Designing a minibinder for an Enterobacteriaceae zinc-ribbon protein

This site on the zinc-ribbon domain-containing protein from Enterobacteriaceae mixes aromatic and aliphatic side chains with charged groups and accessible backbone, much of it in loops. A binder has to cover the greasy parts without leaving buried polar groups short of partners. All structures and binding outcomes described here come from computation, and none has been measured.

Target sequence: MRMLKCHLANNREGHFVTADEAMSEPGQVWSCASCGCRLVLHAGSSGDPAWFEHDQRSVAQHVLMNCAWLDPEVKAEARHRKLRSIIGGLDAPVTVRSWYCVWCGDHYKGRKYCPRCETGIYSIEDTDAGNP

Starting design, a helical minibinder of 90 residues: SIPALIELVRRLLERLPEVVERMRGRSRRVYRELSRHADRLSKILERVERGRFGPREARRVLALLIRILSLFIAARTPEEMERAFERLNQ

Here is the predicted structure of the unmutated complex.
């Protein structure tokens, strides 16, 4: 399951620490502040910051599905795959995506690009619009 | 929980000035664009805290903020920041 790189964790005492700070205290137990999943600290690579990885084998998958670090595209991909399966496969029509811009509040369809704000950065998909 | 998500966004926002300052010395364009996003992200959080959104919508907004901030904090160079902007527009 694809998770966003996590740069914050709770230590054993419940205090927030960054991955960079945690590099000074190896061997501690780190947990996700959102879902409680155990985190594995990584030093990163050339040019990349230190980060926490969710230890996905240590928790039930429904825990990760409710985590704030779940990549939001995971739910969108699952919904899109389900729609293609229902529509019947190879020649299914492409559905037009619906968006909501949280900066200006406008709803729009098509490409992820709010016409009023001239950006798609603050837009989330209106996936519930397809509800039965 | 929504209070926990708000606190997480606050913590991520507290790290953003370091990223903004890192871009200032390297790309004026990225610095200005990132600074504008930082201001808007703070204001969106304030709207959530004041109850501007219903509970389910607020959770989706907070998840968006967490995704945006996670990508911005991970970028070390102006080039990586430009790629974060591109990814968020996809």
């Amino acid at each position: 399951m694809r998770m966003l790189k996590c740069h914050l964790a709770n230590n054993r005492e419940g205090h927030f620490v960054t991955a960079d700070e945690a590099m000074s205290e190896p061997g501690q137990v780190w947990s996700c502040a959102s879902c409680g999943c155990r985190l594995v600290l990584h030093a990163g690579s050339s040019g990349d910051p230190a980060w926490f990885e969710h230890d996905q084998r240590s928790v039930a998958q429904h825990v990760l599905m409710n985590c704030a670090w779940l990549d939001p595209e995971v739910k969108a991909e699952a919904r899109h795959r389900k729609l293609r399966s229902i529509i019947g496969g190879l020649d299914a029509p492409v559905t037009v995506r619906s968006w909501y811009c949280v900066w200006c509040g406008d709803h729009y369809k098509g490409r992820k690009y709010c016409p009023r704000c001239e950006t798609g950065i603050y837009s989330i998909e209106d996936t519930d619009a397809g509800n039965p | 929980s929504i209070p926990a998500l708000i606190e997480l966004v606050r913590r991520l926002l507290e790290r953003l000035p370091e990223v903004v300052e890192r871009m200032r010395g390297r790309s004026r364009r990225v610095y200005r664009e990132l600074s504008r996003h930082a201001d808007r992200l703070s204001k969106i959080l304030e709207r959530v805290e004041r109850g501007r959104f219903g509970p389910r919508e607020a959770r989706r907004v907070l998840a968006l903020l967490i995704r945006i901030l996670s990508l911005f904090i991970a970028a070390r160079t102006p080039e990586e920041m430009e790629r974060a902007f591109e990814r968020l527009n996809q």

Each variant is made from the baseline, the best design so far, and compared with it. Mutations are always in the binder and carry forward only when the variant becomes the baseline.

The first variant has phenylalanine in place of Arg40 and tyrosine in place of Arg47. Arg40 lies against target Trp103 and Tyr122, while Arg47 rests on that tryptophan and hydrogen-bonds to its backbone. The pair is predicted to impair binding severely. No reliable bound arrangement emerges. Rigid rings may be poor substitutes for flexible arginines here, though neither mutation is isolated.

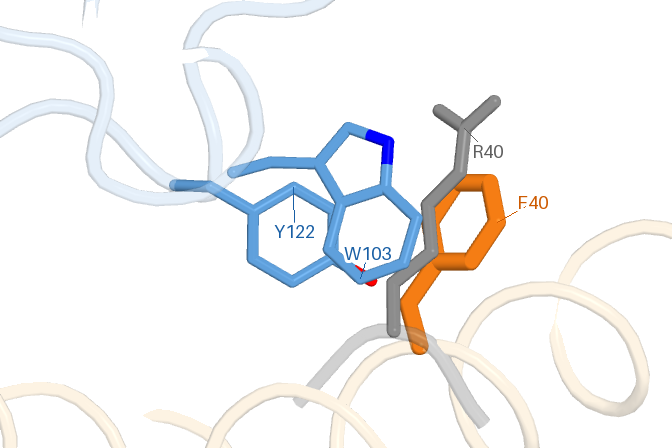
Phenylalanine (orange) in place of binder Arg40 (gray), with target Trp103 and Tyr122 in blue. Here and below, any dashes link polar atoms that lie close in one sampled model; the text goes by what most predictions agree on, which may be fewer bonds.

Next come glutamate in place of Arg11, alanine in place of Pro17, isoleucine in place of Val20 and serine in place of Ala74. Arg11 touches target Phe16 and Ala74 touches target His7; the others have no lasting contact. The modelled interface deteriorates sharply. The binder cannot be placed with confidence, so the cause stays unresolved.

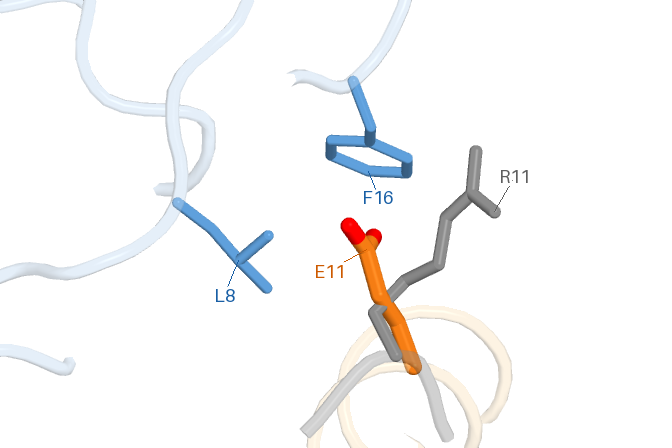
Glutamate in place of binder Arg11, with target Leu8 and Phe16.

Glutamate in place of Arg11, the neighbor of target Phe16, is now paired with glycine in place of the noncontacting Ser42. This is expected to reduce affinity. Neither new residue engages the target, the binder shifts, and its Arg15 loses a salt bridge to target Glu21. Lost packing on Phe16 or a helix loosened by glycine could be responsible.

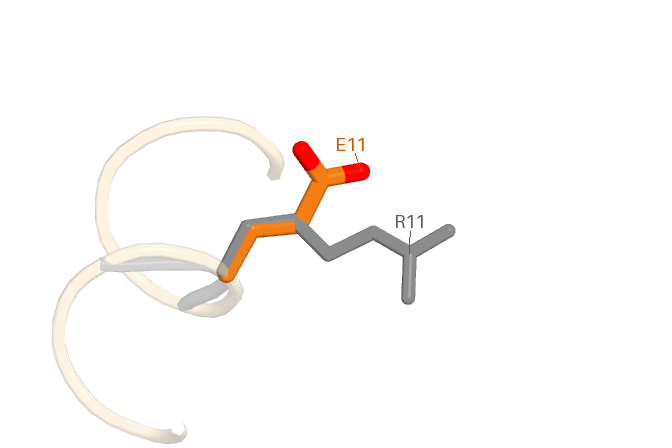
Glutamate in place of binder Arg11.

Another variant puts tyrosine in place of Arg47, alanine in place of Leu64, histidine in place of Arg67 and tyrosine in place of Ile68. Arg47 holds target Trp103, Arg67 meets target Leu4 and Pro72, and the aliphatic pair covers target Val102, Ile121, Tyr122 and Ile124. The set is predicted to be damaging. Tyr68 gains hydrogen bonds to the target backbone, but Tyr47 lacks the arginine's bond and Ala64 only grazes target Ile124. The new bonds probably cannot repay these losses.

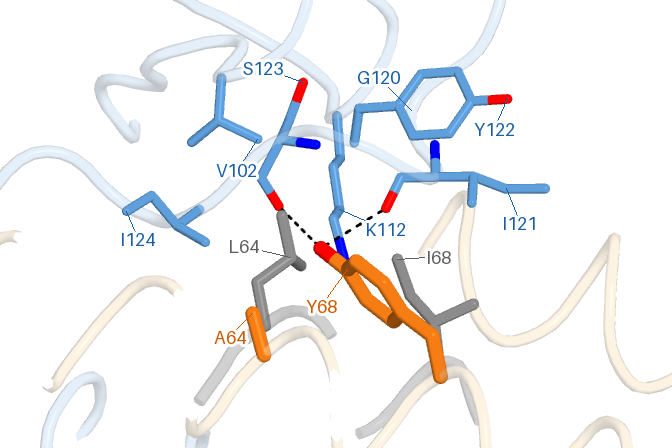
Tyrosine in place of binder Ile68 and alanine in place of Leu64, near target Val102, Ile121, Tyr122, Ser123 and Ile124.

Tyrosine in place of Leu8 comes with aspartate in place of Asn89. Binder Leu8 leans on target Trp69, and Asn89 hydrogen-bonds to target Thr119 and the backbone of Gly120 and Ile121. The pair is predicted to be tolerated, without a gain. Asp89 preserves those bonds, while Tyr8 settles against target Phe16 and Ala33, apparently an even trade.

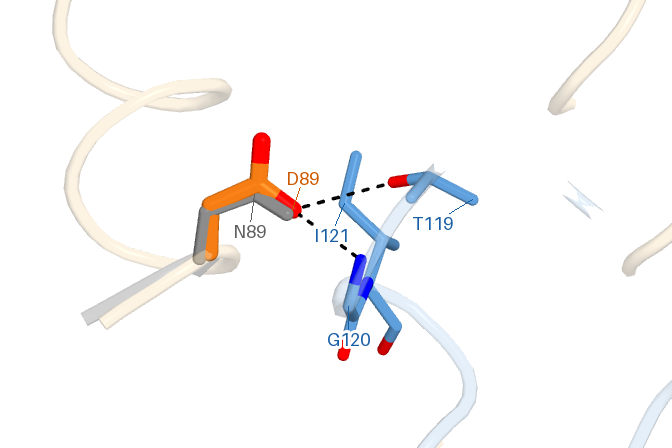
Aspartate in place of binder Asn89, with target Thr119, Gly120 and Ile121.

The next mutations are glutamine in place of Arg11, which contacts target Phe16, and glutamate in place of Leu71, which has no stable partner. The modelled interface improves, and this becomes the baseline. Gln11 still lies on Phe16, suggesting that a neutral amide suits the spot better than glutamate does. Glu71 makes no steady contact at this stage, so the contacts leave the gain unexplained.

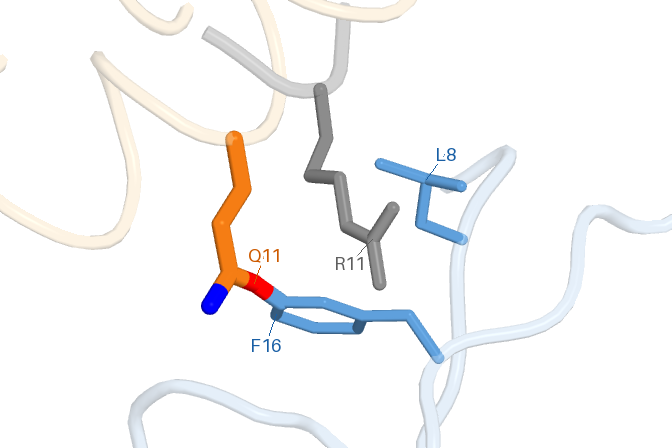
Glutamine in place of binder Arg11, with target Leu8 and Phe16.

Isoleucine in place of Arg40, which rests on target Trp103 and Tyr122, accompanies serine in place of Gly54, a loop residue clear of the target. Expected affinity stays about the same. Ile40 covers both rings, so nonpolar contact probably matters more here than charge, although the earlier phenylalanine variant warns that shape may count too.

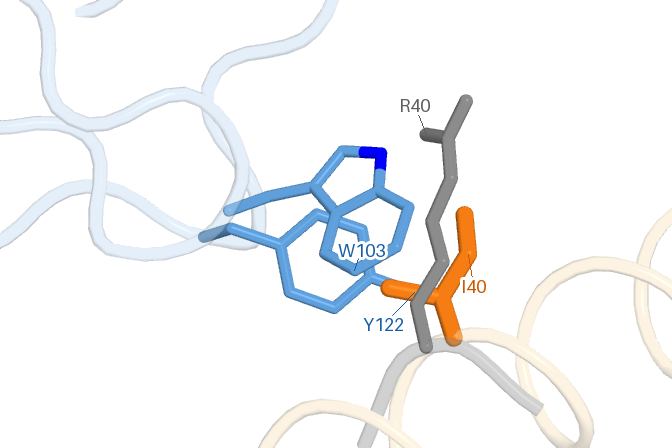
Isoleucine in place of binder Arg40, with target Trp103 and Tyr122.

Alanine in place of Arg67 is combined with proline in place of Arg76. Arg67 touches target Leu4, while Arg76 forms a salt bridge with target Asp20 and lies against Pro49. Together they are predicted to be harmful. Ala67 scarcely reaches Leu4 and Pro76 makes no steady contact, so the missing salt bridge and packing are plausible causes.

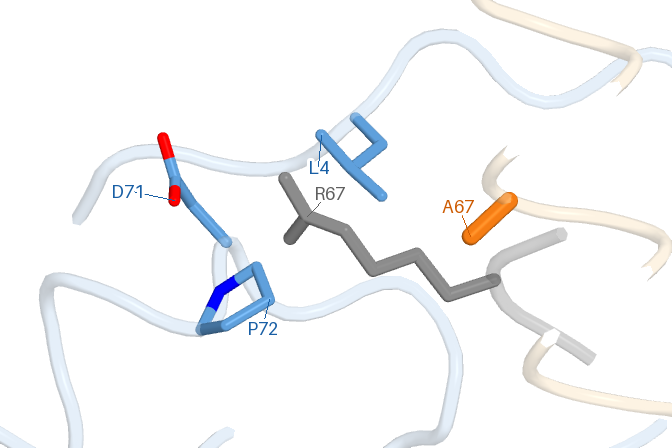
Alanine in place of binder Arg67, with target Leu4, Asp71 and Pro72.

The following variant has arginine in place of Leu8 and glutamine in place of Glu80. Binder Leu8 now sits against target Phe16 and Trp69, and Glu80 brushes the target loop from Gly47 to Pro49. The mutations are predicted to be harmless but bring no advantage. Arg8 hydrogen-bonds to target Asn10 and the Ala33 backbone, perhaps balancing the lost aromatic contacts, and Gln80 disengages.

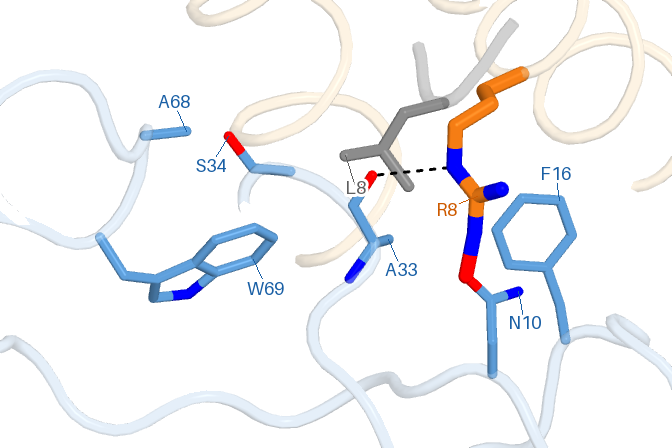
Arginine in place of binder Leu8, near target Asn10, Phe16, Ala33 and Trp69.

Phenylalanine in place of Leu8 is then tried with valine in place of Lys43, isoleucine in place of Arg67 and tryptophan in place of Leu88. On the target, the old residues respectively contact Phe16 and Trp69, Trp103, Leu4, and Lys112 and Ile121. The combination is predicted to be highly damaging. No dependable complex forms in the model; crowding by the larger rings is only one possibility.

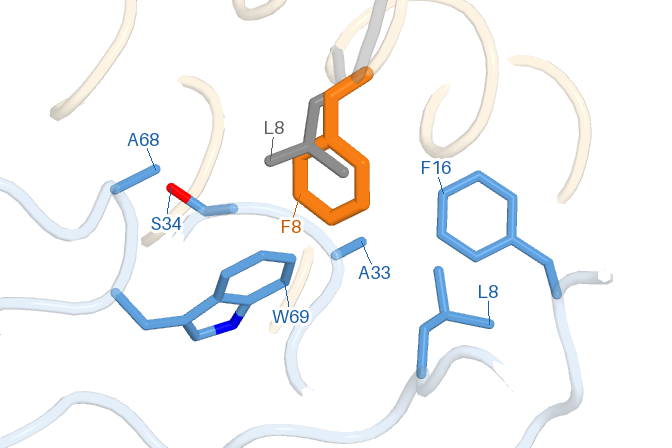
Phenylalanine in place of binder Leu8, near target Phe16, Ala33 and Trp69.

A further variant carries asparagine in place of Arg15, tyrosine in place of His37, methionine in place of Arg56 and threonine in place of Glu80. Arg15 pairs with target Glu21, His37 hydrogen-bonds to target Tyr122, and the others only skim the surface. This is expected to reduce affinity greatly. Tyr37 lies against target Ile121 and Tyr122, but the hydrogen bond and salt bridge are gone, which likely contributes.

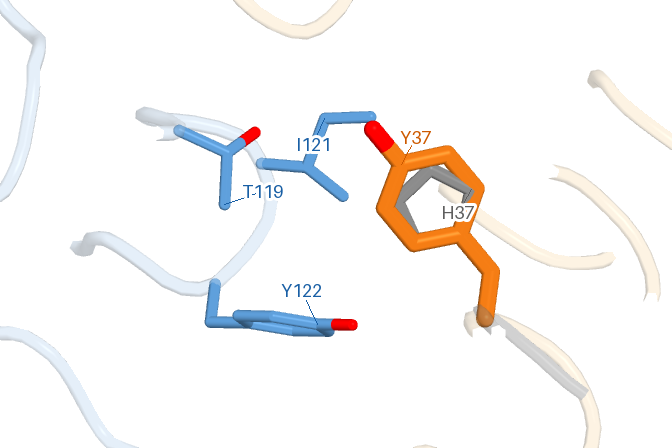
Tyrosine in place of binder His37, with target Thr119, Ile121 and Tyr122.

Glutamate in place of Arg15 and methionine in place of His37 join isoleucine in place of Arg60 and valine in place of Leu88. The old residues make polar bonds to target Glu21, Tyr122, the Glu125 backbone and Lys112, respectively. The modelled interface deteriorates drastically. There is no trustworthy placement to inspect, but repulsion between binder Glu15 and target Glu21 may compound the removal of hydrogen-bonding side chains.

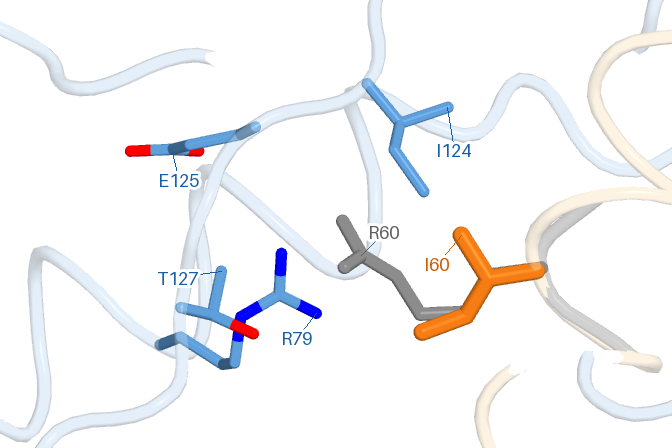
Isoleucine in place of binder Arg60, with target Arg79, Ile124, Glu125 and Thr127.

Next are threonine in place of Leu5, arginine in place of Leu8, alanine in place of Val19 and leucine in place of Arg26. Only binder Leu8 steadily contacts the target, at Phe16 and Trp69. The set is predicted to improve binding and joins the baseline. Arg8 again bonds to target Asn10 and the Ala33 backbone, while binder Ile66 gains target Ala33 and binder Arg67 gains target Trp69. Since the earlier Arg8 variant brings no gain, the accompanying mutations may help, perhaps by adjusting the helix.

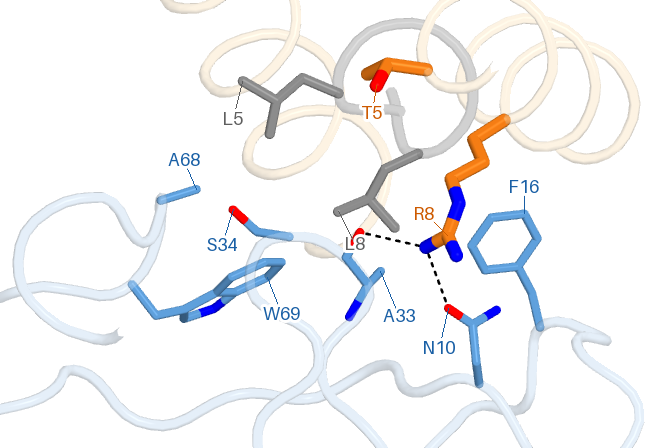
Arginine in place of binder Leu8 and threonine in place of Leu5, near target Asn10, Phe16, Ala33 and Trp69.

Glutamate goes in place of both Arg52, which has no steady contact, and Arg87, which grazes target His7. These reversals are expected to enhance affinity, and both are kept. Neither glutamate engages the target, yet binder Leu12, Phe53 and Arg67 gain contacts with target Leu8, Val102 and Ala68, respectively. The benefit seems indirect, possibly reflecting less positive charge on an arginine-rich binder.

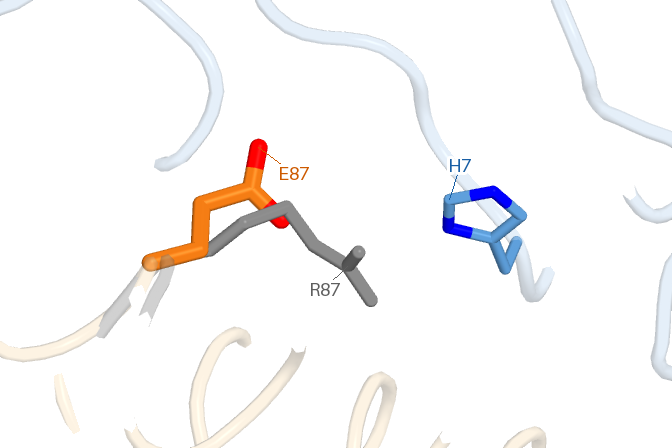
Glutamate in place of binder Arg87, with target His7.

Methionine in place of His37 now accompanies valine in place of Ile66. His37 bonds to target Tyr122, and Ile66 nestles against target Ala33 and Trp69. The pair is predicted to be very harmful. Met37 touches Tyr122 without a hydrogen bond, Val66 hardly reaches Ala33, and the binder shifts. Either the lost bond or the shorter side chain could unsettle the fit.

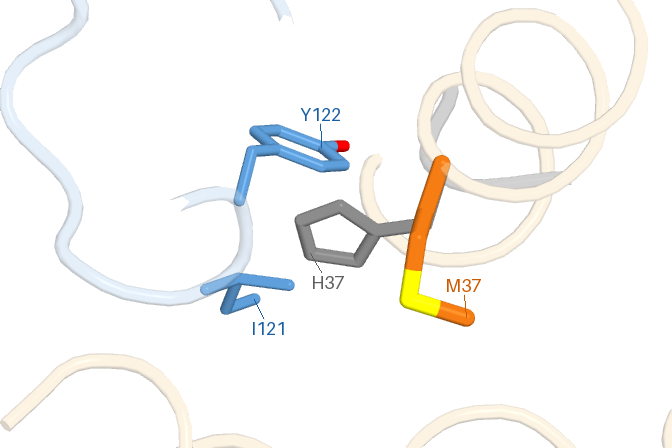
Methionine in place of binder His37, with target Ile121 and Tyr122.

Arginine in place of Glu80 comes with methionine in place of Gln90. Glu80 rests on target Pro49, and the Gln90 backbone hydrogen-bonds to target Lys112. Predicted binding is essentially unchanged, and the baseline stays. Arg80 adds a salt bridge to target Asp20, while Met90 loses the bond to Lys112, so the effects may cancel.

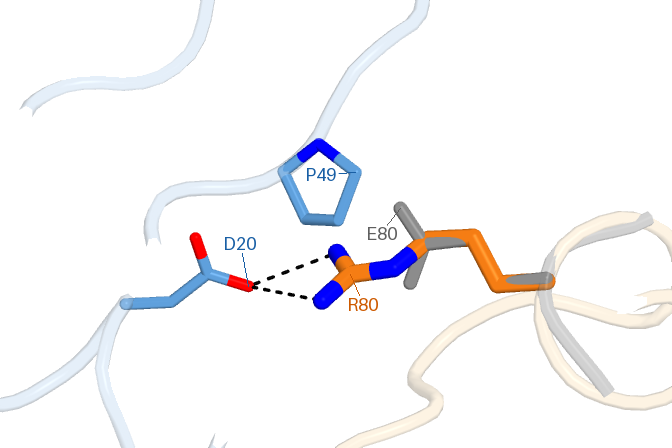
Arginine in place of binder Glu80, with target Asp20 and Pro49.

Valine in place of Ile66 returns alongside leucine in place of Arg67. Both old residues contact target Trp69, with Ile66 also on target Ala33 and Arg67 on target Ala68. This is predicted to impair binding strongly. Leu67 retains Trp69, but Val66 loses its contacts, and binder Arg8 and Glu71 lose hydrogen bonds to target Ala33 and Trp69, respectively. Both Val66 variants fare badly, suggesting that isoleucine's extra carbon matters, although neither isolates it.

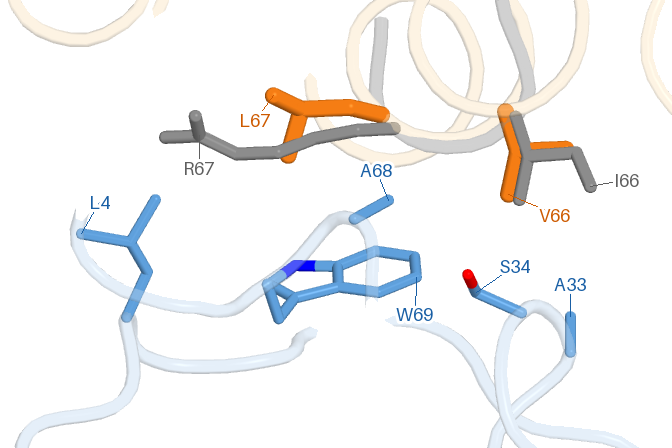
Leucine in place of binder Arg67 and valine in place of Ile66, near target Ala33, Ala68 and Trp69.

Another variant combines methionine in place of Arg59, tryptophan in place of Arg60, glutamate in place of Ala74 and leucine in place of Phe85. Arg59 has no steady partner, Arg60 engages target Ile124 and the Glu125 backbone, Ala74 fits against target His7 and Thr18, and Phe85 brushes target Ile121. The modelled interface deteriorates markedly. Trp60 keeps Ile124 and bonds to the target Asp128 backbone, but Glu74 moves to target Trp69 and binder Ile66 loses its packing. A larger, charged residue may not fit the alanine's space.

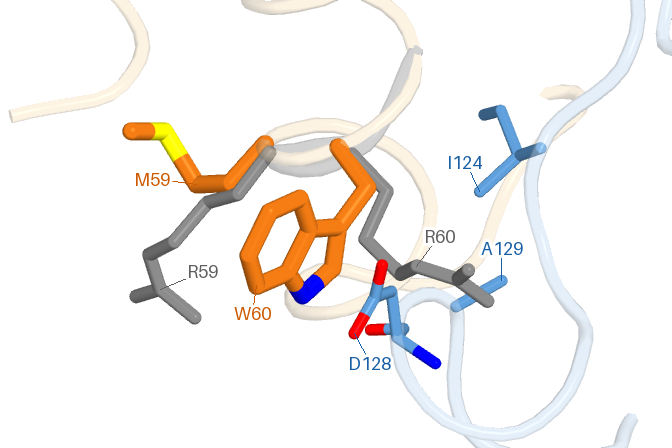
Tryptophan in place of binder Arg60 and methionine in place of Arg59, with target Ile124, Asp128 and Ala129.

The best design overall carries the mutations to Thr5, Arg8, Gln11, Ala19, Leu26, Glu52, Glu71 and Glu87. It is predicted to bind far better than the starting design, with a confidently modelled interface.

Final sequence: SIPATIERVRQLLERLPEAVERMRGLSRRVYRELSRHADRLSKILERVERGEFGPREARRVLALLIRILSEFIAARTPEEMERAFEELNQ

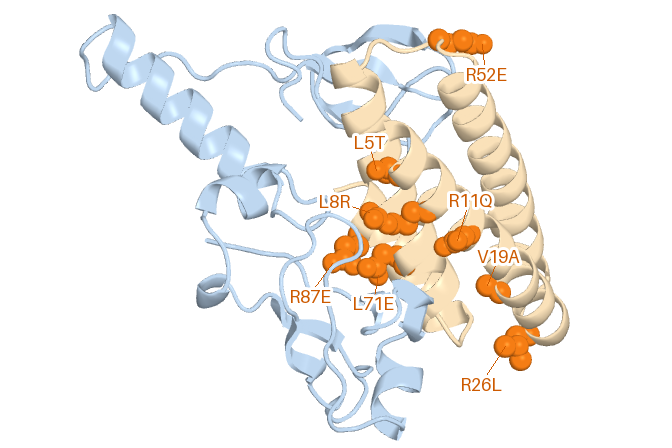
The whole final complex, with the target pale blue, the binder pale orange and side chains that differ from the start as orange spheres.

The predictions favor a binder that covers target Val102, Trp103, Ile121, Tyr122 and Ile124 with aliphatic side chains, supplied here by binder Leu41, Ile44, Val61, Leu64 and Ile68, with arginine or isoleucine at position 40. Around that patch they favor hydrogen bonds from binder His37 to target Tyr122, and from binder Arg47, Arg60 and Asn89 to the target backbone.

Elsewhere, the favored binder has Ile66 and Arg67 against target Trp69, Glu71 bonding to target His7 and Trp69, Arg8 reaching the target Ala33 backbone, a neutral Gln11 on target Phe16, and a small residue at position 74. Binder Arg15 and Arg76 answer the negative charges of target Glu21 and Asp20. Because the mutations come in groups, the warnings are inferences, but the predictions disfavor glutamate at binder positions 11, 15 and 74, shorter side chains at 64 and 66, and trading the polar bonds of His37, Arg47 or Arg60 for nonpolar or aromatic bulk.